Mutations in a minibinder against a Maioricimonas rarisocia protein

The target is the Maioricimonas rarisocia protein annotated as "Signal peptide prediction", or possibly one domain of it.

Target sequence: MGEPRLIHALRRTAGILWASPYTLLGLCIGGVGLCSGGRVRMRDGVIQFYDGGTKWFVQRLPGGQFALAITFGHVVLGQTDASLDISHRHELVHVRQYERWGPLFGPTYLLCSLVLWIMGRRPYRDNPFEVEAYEADRGV

Starting binder: SPVYVWVLPGMTLKEAADYARENDIKYVIAPFPASMFTREQLETGYLDKDSIGEEIPKDYEPQQIYFIGGDDVAVIFRVLPQ

The predicted pose of the binder on its target:
């Protein structure tokens, strides 16, 4: 029934390593943000950067004016602590998706969005990864 | 308790604050026309209560603004203690 502590720790470590290219990218962006007036906190095994340069970065991404936060592996870049609080369950789903898909997350996400766009559907809102994350929000 | 709640059609901001306090909800989110805000506010996302106008109950501290589609924005309010 319960997983032995050692096996659980090995699984957590493997997921962290599998997602690590994106986590490193998030740490680089958040780290620059931290030096540019941003802040950082830890919650539920996720490193969260917000305010200052991090907020600026998120707002400048394509569609960033609609985004409260964006996830890179085990890093979440949020505009404010409020936006991190509000989006937490949604972004945790993305963290688990990164653990499952690892380096393939980006290409697979983009392929799904491209197929949806070709089909005349919404490339973001109808993306299966986003649908899964929004369904978790409904449980709030 | 949920972390946030959207203001429902027909609900005033005052009613939403009372509901949020009763249910230990930290944030209330409400839609506004983007035309109520300056370009600087929309670009930076920084607000204060006076910049939104005098209709905002004293129950709230604005935290952030973001676009929700069309010509509308959402404002995230932190619910203040009475």
């Amino acid at each position: 029934m319960g997983e032995p502590r050692l096996i659980h720790a090995l699984r957590r470590t493997a997921g962290i390593l599998w997602a690590s290219p994106y986590t490193l990218l998030g740490l680089c962006i958040g780290g620059v943000g931290l030096c540019s007036g941003g802040r950082v906190r830890m919650r539920d095994g996720v490193i969260q950067f917000y305010d200052g340069g991090t907020k600026w970065f998120v707002q400048r991404l394509p569609g960033g004016q609609f985004a409260l936060a964006i996830t890179f592996g085990h890093v979440v870049l949020g505009q404010t602590d409020a936006s991190l609080d509000i989006s937490h369950r949604h972004e945790l789903v993305h963290v688990r998706q990164y653990e499952r898909w690892g380096p393939l997350f980006g290409p697979t996400y983009l392929l799904c969005s491209l197929v949806l766009w070709i089909m005349g559907r919404r490339p973001y809102r109808d993306n299966p990864f986003e649908v899964e994350a929004y369904e978790a929000d409904r449980g709030v | 308790s949920p972390v946030y709640v959207w203001v429902l059609p027909g609900m005033t901001l005052k009613e939403a604050a009372d509901y949020a306090r009763e249910n230990d909800i930290k944030y209330v989110i409400a839609p506004f026309p983007a035309s109520m805000f300056t370009r600087e506010q929309l670009e930076t996302g920084y607000l204060d209560k006076d910049s939104i106008g005098e209709e905002i109950p004293k129950d709230y501290e604005p935290q952030q603004i973001y676009f929700i589609g069309g010509d509308d924005v959402a404002v995230i309010f932190r619910v203040l203690p009475q």

All structures and binding outcomes here come from a prediction model, not from measurement.

The first mutant changes binder Gly45 to Arg and Gln63 to Glu. Gly45, in a loop, grazes target Lys55 and Gln59, while Gln63, on strand 3, rests against target Ala82. According to the model, the pair decreases binding, so the starting design remains the reference (the best design so far). Arg45 finds no steady partner, and Glu63 brings negative charge close to target Asp81. The binder shifts, losing backbone hydrogen bonds from Thr44 to target Gln59 and from Phe67 to target Gln65. Repulsion is a plausible cause, though either mutation could be responsible.

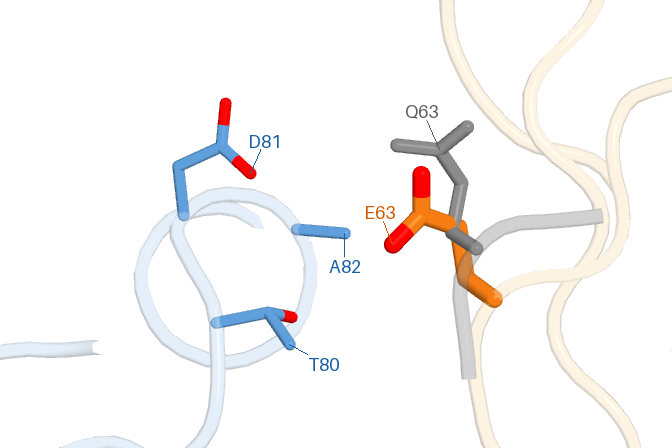
Gln63 to Glu near target Thr80, Asp81 and Ala82, with the old side chain gray, the new one orange and target residues blue. Each close-up shows one of several predicted models, with close polar atoms joined by dashes; some don't hold up in repeat predictions, and the text doesn't count them.

Binder Thr44, in helix 2, makes backbone hydrogen bonds to target Lys55 and Gln59. At a quick look, the prediction for Thr44 to Ala seems neutral, and the reference stays. Ala44 only brushes those residues, so the threonine side chain probably contributes little.

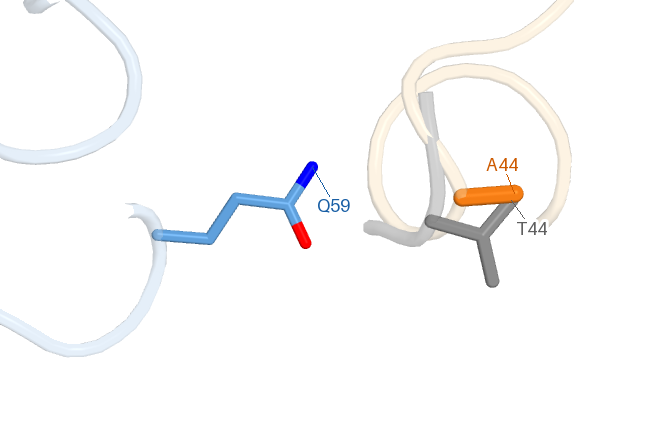
Thr44 to Ala, with target Gln59.

Loop residue Lys26 of the binder forms a salt bridge with target Asp85. The short version for Lys26 to Phe: much worse predicted binding. The model cannot place this mutant on the target with confidence. Phenylalanine has no charge to offer the aspartate, which suggests that the salt bridge helps anchor the binder.

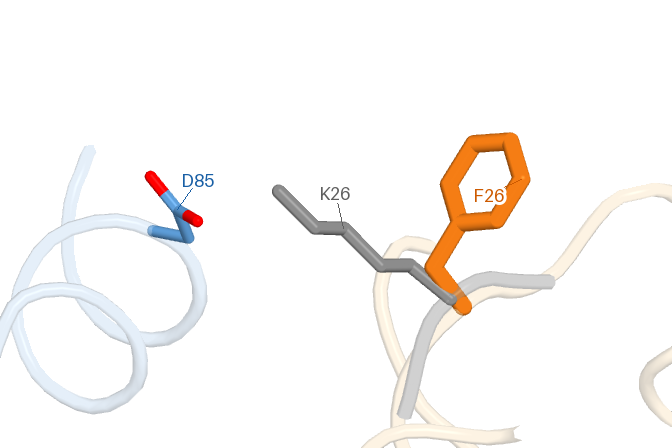
Lys26 to Phe, with target Asp85.

Thr44 to Ala is now combined with Gln64 to Leu. Binder Gln64, on strand 3, lies against target Gln79 and Thr80 and hydrogen-bonds to the latter. In this mutant, predicted binding is stronger, and it becomes the reference with both mutations. Ala44 here keeps the backbone bonds to target Lys55 and Gln59, while Leu64 keeps the packing without the hydrogen bond. Since Ala44 alone is neutral, the gain probably comes from leucine, which can cover the nonpolar parts of these target residues without the cost of stripping water from an amide.

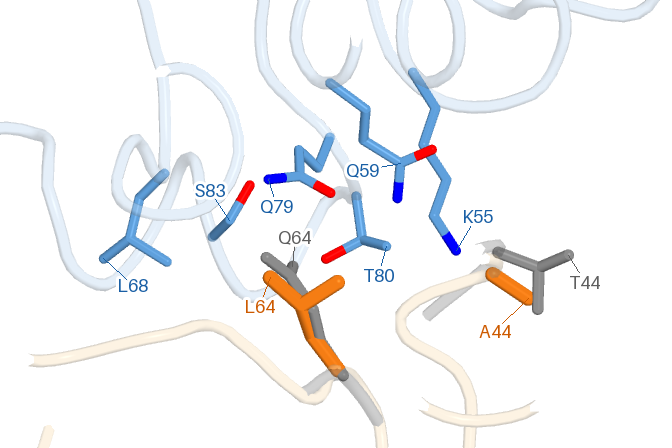
Gln64 to Leu and Thr44 to Ala, with target Lys55, Gln59, Leu68, Gln79, Thr80 and Ser83.

The Val3 to Leu mutant alters a binder loop residue that leans on target Asp85. It is predicted to bind about as well as the reference and is not kept. Leu3 makes the same contact, and extra hydrocarbon presumably has little to gain beside a charged group.

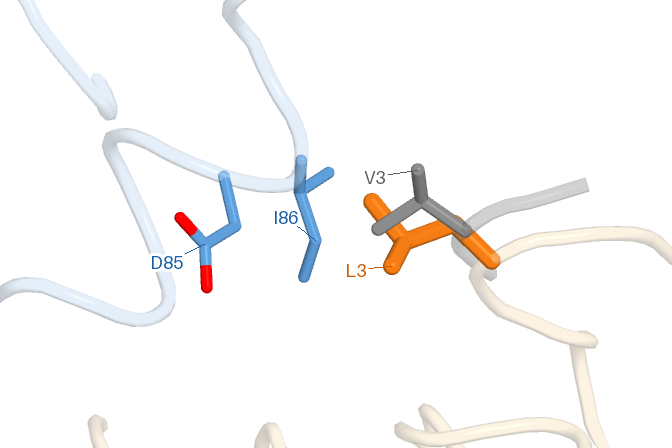
Val3 to Leu, with target Asp85 and Ile86.

Binder Phe67, on strand 3, sits against target Gln65 and Phe66 and shares a backbone hydrogen bond with Gln65. Phe67 to Leu is a probable impairment in the model and is dropped. Leu67 retains these contacts, so no missing partner explains the result. A flat aromatic ring may simply fit against target Phe66 better than a smaller, branched side chain.

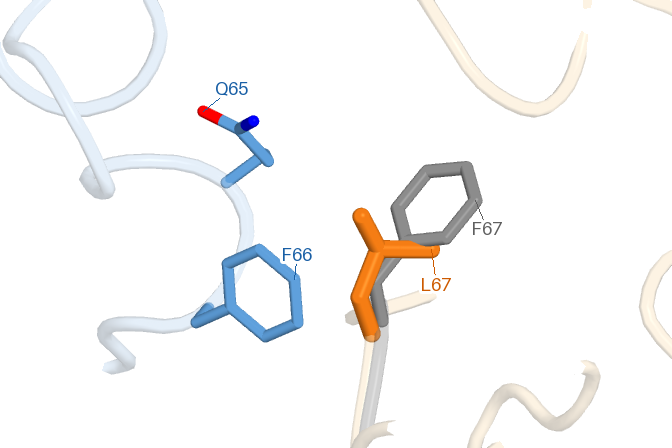
Phe67 to Leu, with target Gln65 and Phe66.

Tyr46, in a binder loop, makes only glancing contact with target Lys55. According to the model, Tyr46 to Glu increases binding, and this mutant becomes the reference. Glu46 forms a salt bridge with Lys55. The likely reason for the gain is that a ring doing little at the interface gives way to a charge that complements the lysine.

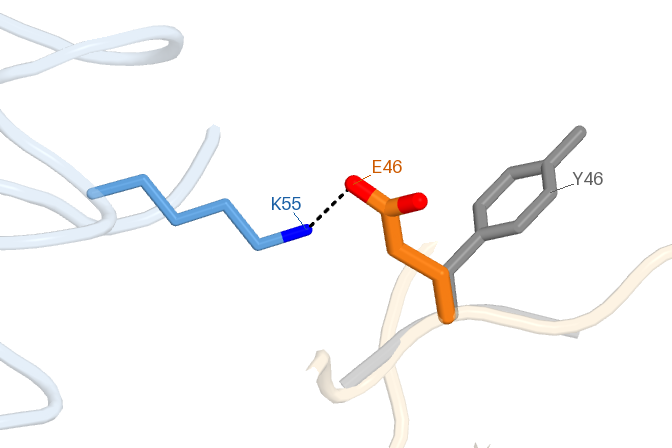
Tyr46 to Glu, with target Lys55.

Binder Leu64 covers target Gln79 and Thr80. On a quick pass, Leu64 to Pro seems to hurt predicted binding badly. Pro64 only skims target Lys55 and Thr80, and binder Ala44 loses its backbone bond to Lys55. Proline has a short reach, restricts the backbone and lacks an amide hydrogen, so it probably distorts the strand as well as giving up the packing.

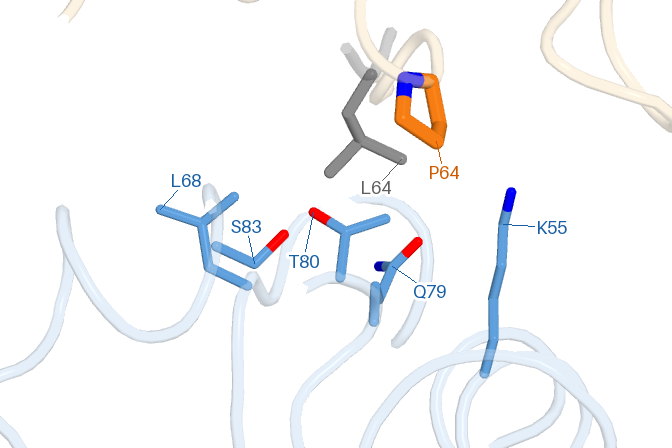
Leu64 to Pro, with target Lys55, Leu68, Gln79, Thr80 and Ser83.

The next mutant has Val3 to Lys and Ala44 to Tyr. Binder Val3 touches target Asp85, and Ala44 bonds through its backbone to target Lys55 and Gln59. In short, the model expects worse binding, and neither mutation is kept. Lys3 has no stable contact despite the nearby aspartate, and Tyr44 holds only the bond to Gln59. Binder Ser1 gains a hydrogen bond to target Arg43 and binder Pro2 settles on Asp85, but the salt bridge from binder Arg78 to target Asp81 disappears. The losses apparently outweigh the gains, though neither mutation can be singled out.

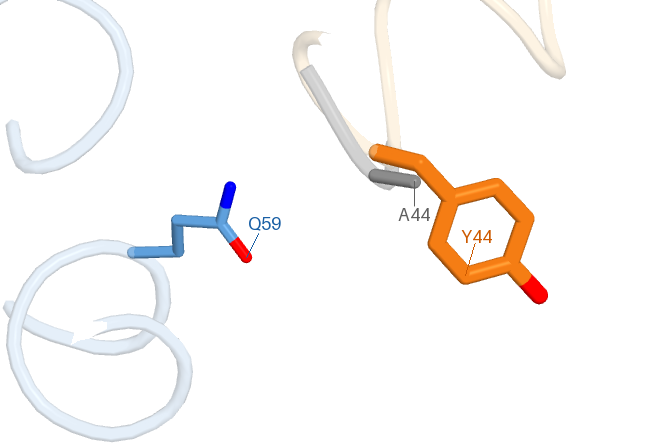
Ala44 to Tyr, with target Gln59.

Ala44 to Arg is paired with Tyr66 to Arg. Binder Ala44 has its backbone bonds to target Lys55 and Gln59, and Tyr66, on strand 3, lies on target Leu68. In this mutant, computed binding is weaker than in the reference. Arg66 still touches Leu68 and adds a hydrogen bond to the backbone of target Phe66, while Arg44, like Tyr44, loses the bond to Lys55. Bulk at position 44 may be the problem, but a charged residue may also be a poorer partner for the leucine.

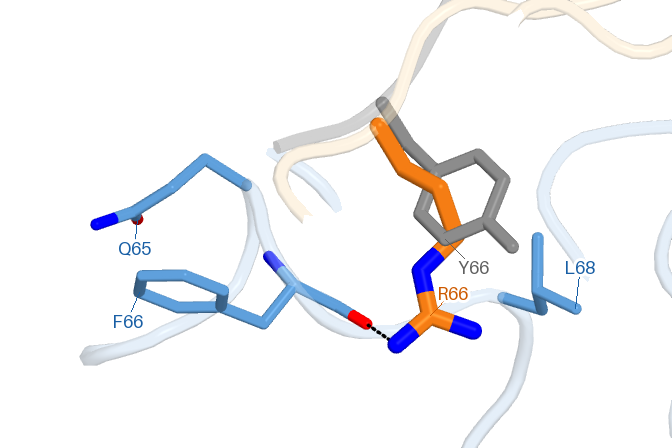
Tyr66 to Arg, with target Gln65, Phe66 and Leu68.

The Gly69 to Ser mutant changes a strand 3 position of the binder that just reaches target Phe66. It is modelled as neither a stronger nor a weaker binder, so the reference stands. Ser69 is just as marginal, and its hydroxyl appears to find no use there.

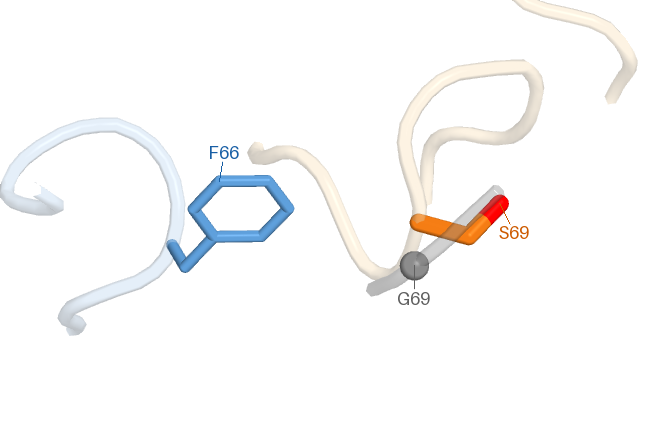
Gly69 to Ser, with target Phe66.

Glu46 to Trp and Gln63 to Leu replace the binder's salt bridge partner for target Lys55 and its contact with target Ala82. The predicted effect is a severe impairment. Trp46 and Leu63 hardly reach those residues, and binder Ala44 loses its backbone bond to Lys55. Losing the salt bridge probably matters, given the earlier gain from Glu46, but Leu63 may share the blame.

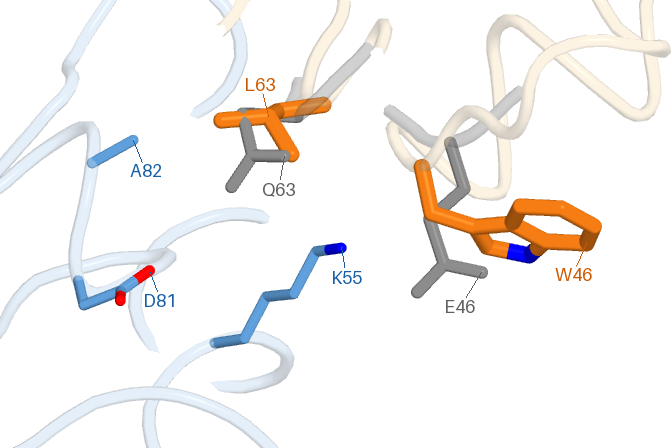
Glu46 to Trp and Gln63 to Leu, with target Lys55, Asp81 and Ala82.

Another mutant carries Val3 to Pro and Ile68 to Leu. Binder Val3 rests on target Asp85, and Ile68, on strand 3, grazes target Phe66. According to the model, binding is essentially unaffected, and the reference stays. Pro3 has only a faint contact with Asp85, and Leu68 is as peripheral as the isoleucine. Neither position seems to bear much of the interface.

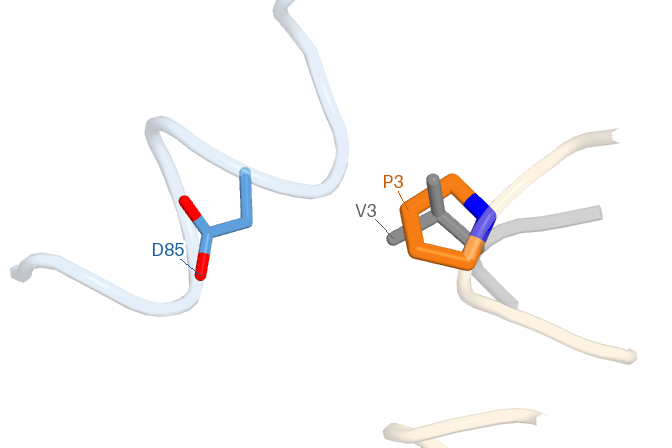
Val3 to Pro, with target Asp85.

Tyr4 to Trp and Tyr27 to Ile change binder strands 1 and 2. Both tyrosines pack against target Ile86, and Tyr27 also touches target Ala82 and Asp85, hydrogen-bonding to the aspartate. At a glance, the pair seems to damage predicted binding heavily. No reliable bound arrangement emerges, so new contacts cannot be assessed. Isoleucine cannot supply the hydrogen bond and tryptophan may crowd the patch, but their effects are not separated.

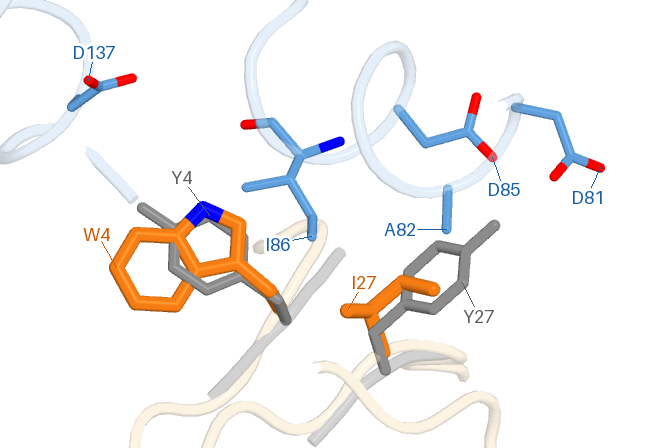
Tyr27 to Ile and Tyr4 to Trp, with target Asp81, Ala82, Asp85, Ile86 and Asp137.

Gln63 to Ile comes with Phe67 to Met, at the binder positions touching target Ala82 and target Gln65 and Phe66, respectively. The short version: likely worse binding in the model, so neither is kept. Ile63 packs against target Thr80 as well as Ala82, and Met67 preserves the backbone bond and both neighbours. The contacts do not explain the decline, although it fits the preference for a ring suggested by Leu67.

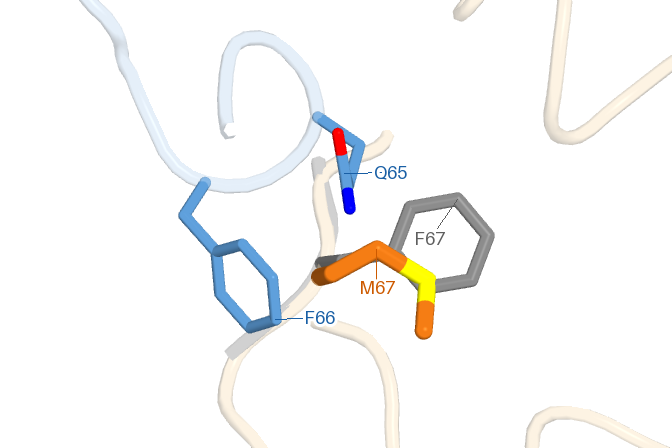
Phe67 to Met, with target Gln65 and Phe66.

Leu64 to Gln restores a starting residue, here alongside Arg78 to Lys. Binder Leu64 packs on target Gln79 and Thr80, and Arg78, on strand 4, forms a salt bridge with target Asp81. In this mutant, predicted binding is far weaker than in the reference. Gln64 hydrogen-bonds to Gln79 and Thr80 but packs only on Gln79, and Lys78 has no lasting contact. Undoing the leucine probably costs something, and lysine may lack the reach and broad charged tip needed to hold Asp81.

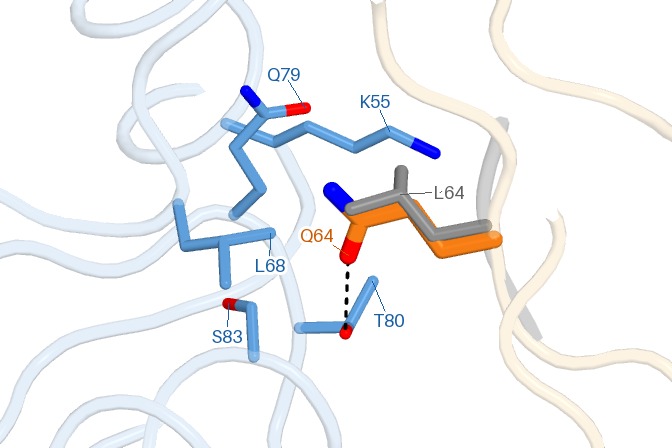
Leu64 to Gln, with target Lys55, Leu68, Gln79, Thr80 and Ser83.

The mutant with Glu46 to Arg and Phe67 to Thr alters the binder's salt bridge to target Lys55 and its packing on target Gln65 and Phe66. It is predicted to be a much weaker binder. Arg46, now carrying the same charge as the lysine, makes no steady contact. Thr67 keeps the backbone bond and packing with Gln65 but no longer reaches Phe66. Both losses plausibly contribute.

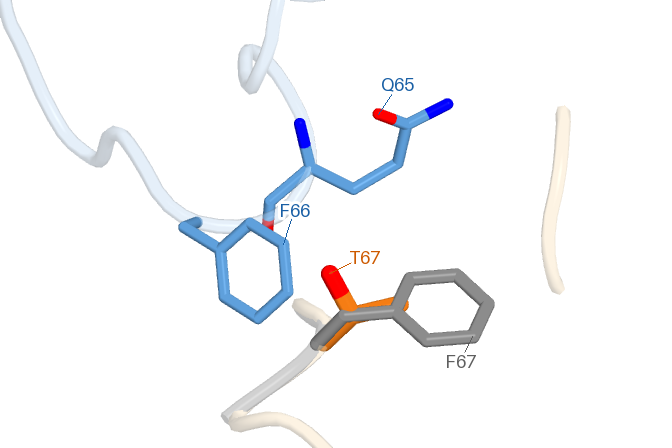
Phe67 to Thr, with target Gln65 and Phe66.

Pro31 to Arg is combined with Tyr66 to Phe. Binder Pro31, on strand 2, has no regular contact with the target, and Tyr66 lies on target Leu68. The modelled result is a probable wash, and the reference stays. Arg31 also finds no partner, while binder Phe66 maintains the contact with Leu68, suggesting that the tyrosine hydroxyl is dispensable.

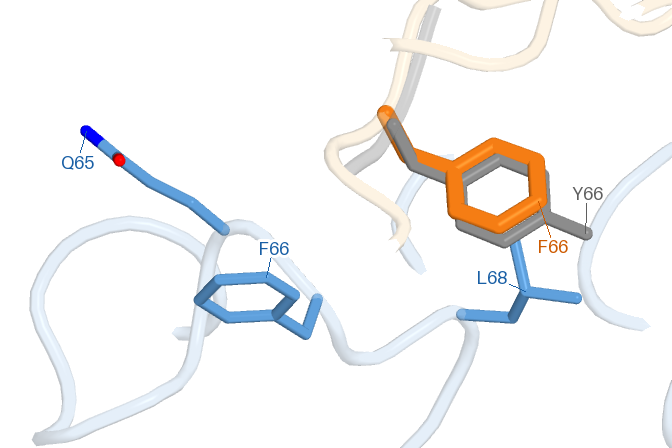
Tyr66 to Phe, with target Gln65, Phe66 and Leu68.

The best design overall carries Thr44 to Ala, Tyr46 to Glu and Gln64 to Leu. It is predicted to bind far better than the starting design, with a confidently modelled interface.

Final binder: SPVYVWVLPGMTLKEAADYARENDIKYVIAPFPASMFTREQLEAGELDKDSIGEEIPKDYEPQLIYFIGGDDVAVIFRVLPQ

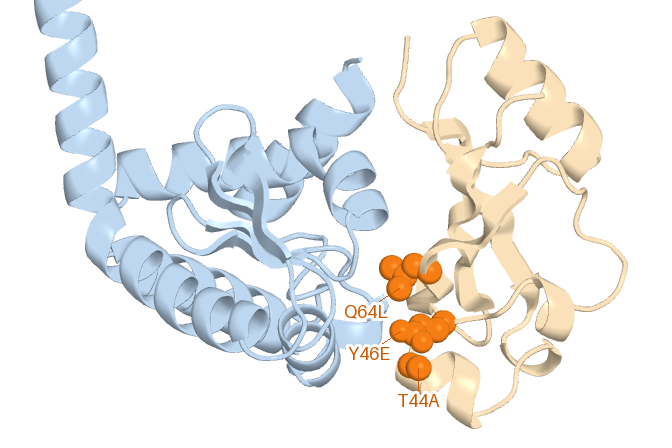
The final complex, with the target pale blue, the binder pale orange and side chains that differ from the start as orange spheres.

Against this target, the predictions favor complementary charges: binder Lys26 for target Asp85, Glu46 for target Lys55 and probably Arg78 for target Asp81. They also favor nonpolar packing, with binder Leu64 over target Gln79 and Thr80, Phe67 against target Gln65 and Phe66, and Tyr or Phe at position 66 on target Leu68. Binder Tyr4, Tyr27, Ile29 and Ile76 gather around target Ile86, with Tyr27 also bonding to Asp85, although none is tested alone. A small residue at binder position 44 appears to suit the backbone bonds to target Lys55 and Gln59. Binder positions 3, 31, 68 and 69 tolerate some change without a predicted gain.

The predictions argue against replacing the salt bridge residues, putting proline at binder position 64 or removing the ring at position 67. With less certainty, because the evidence comes from paired mutations, they also disfavor bulk at position 44, like charges beside target Lys55 or Asp81, and replacing binder Gln63 or the tyrosines that meet target Ile86.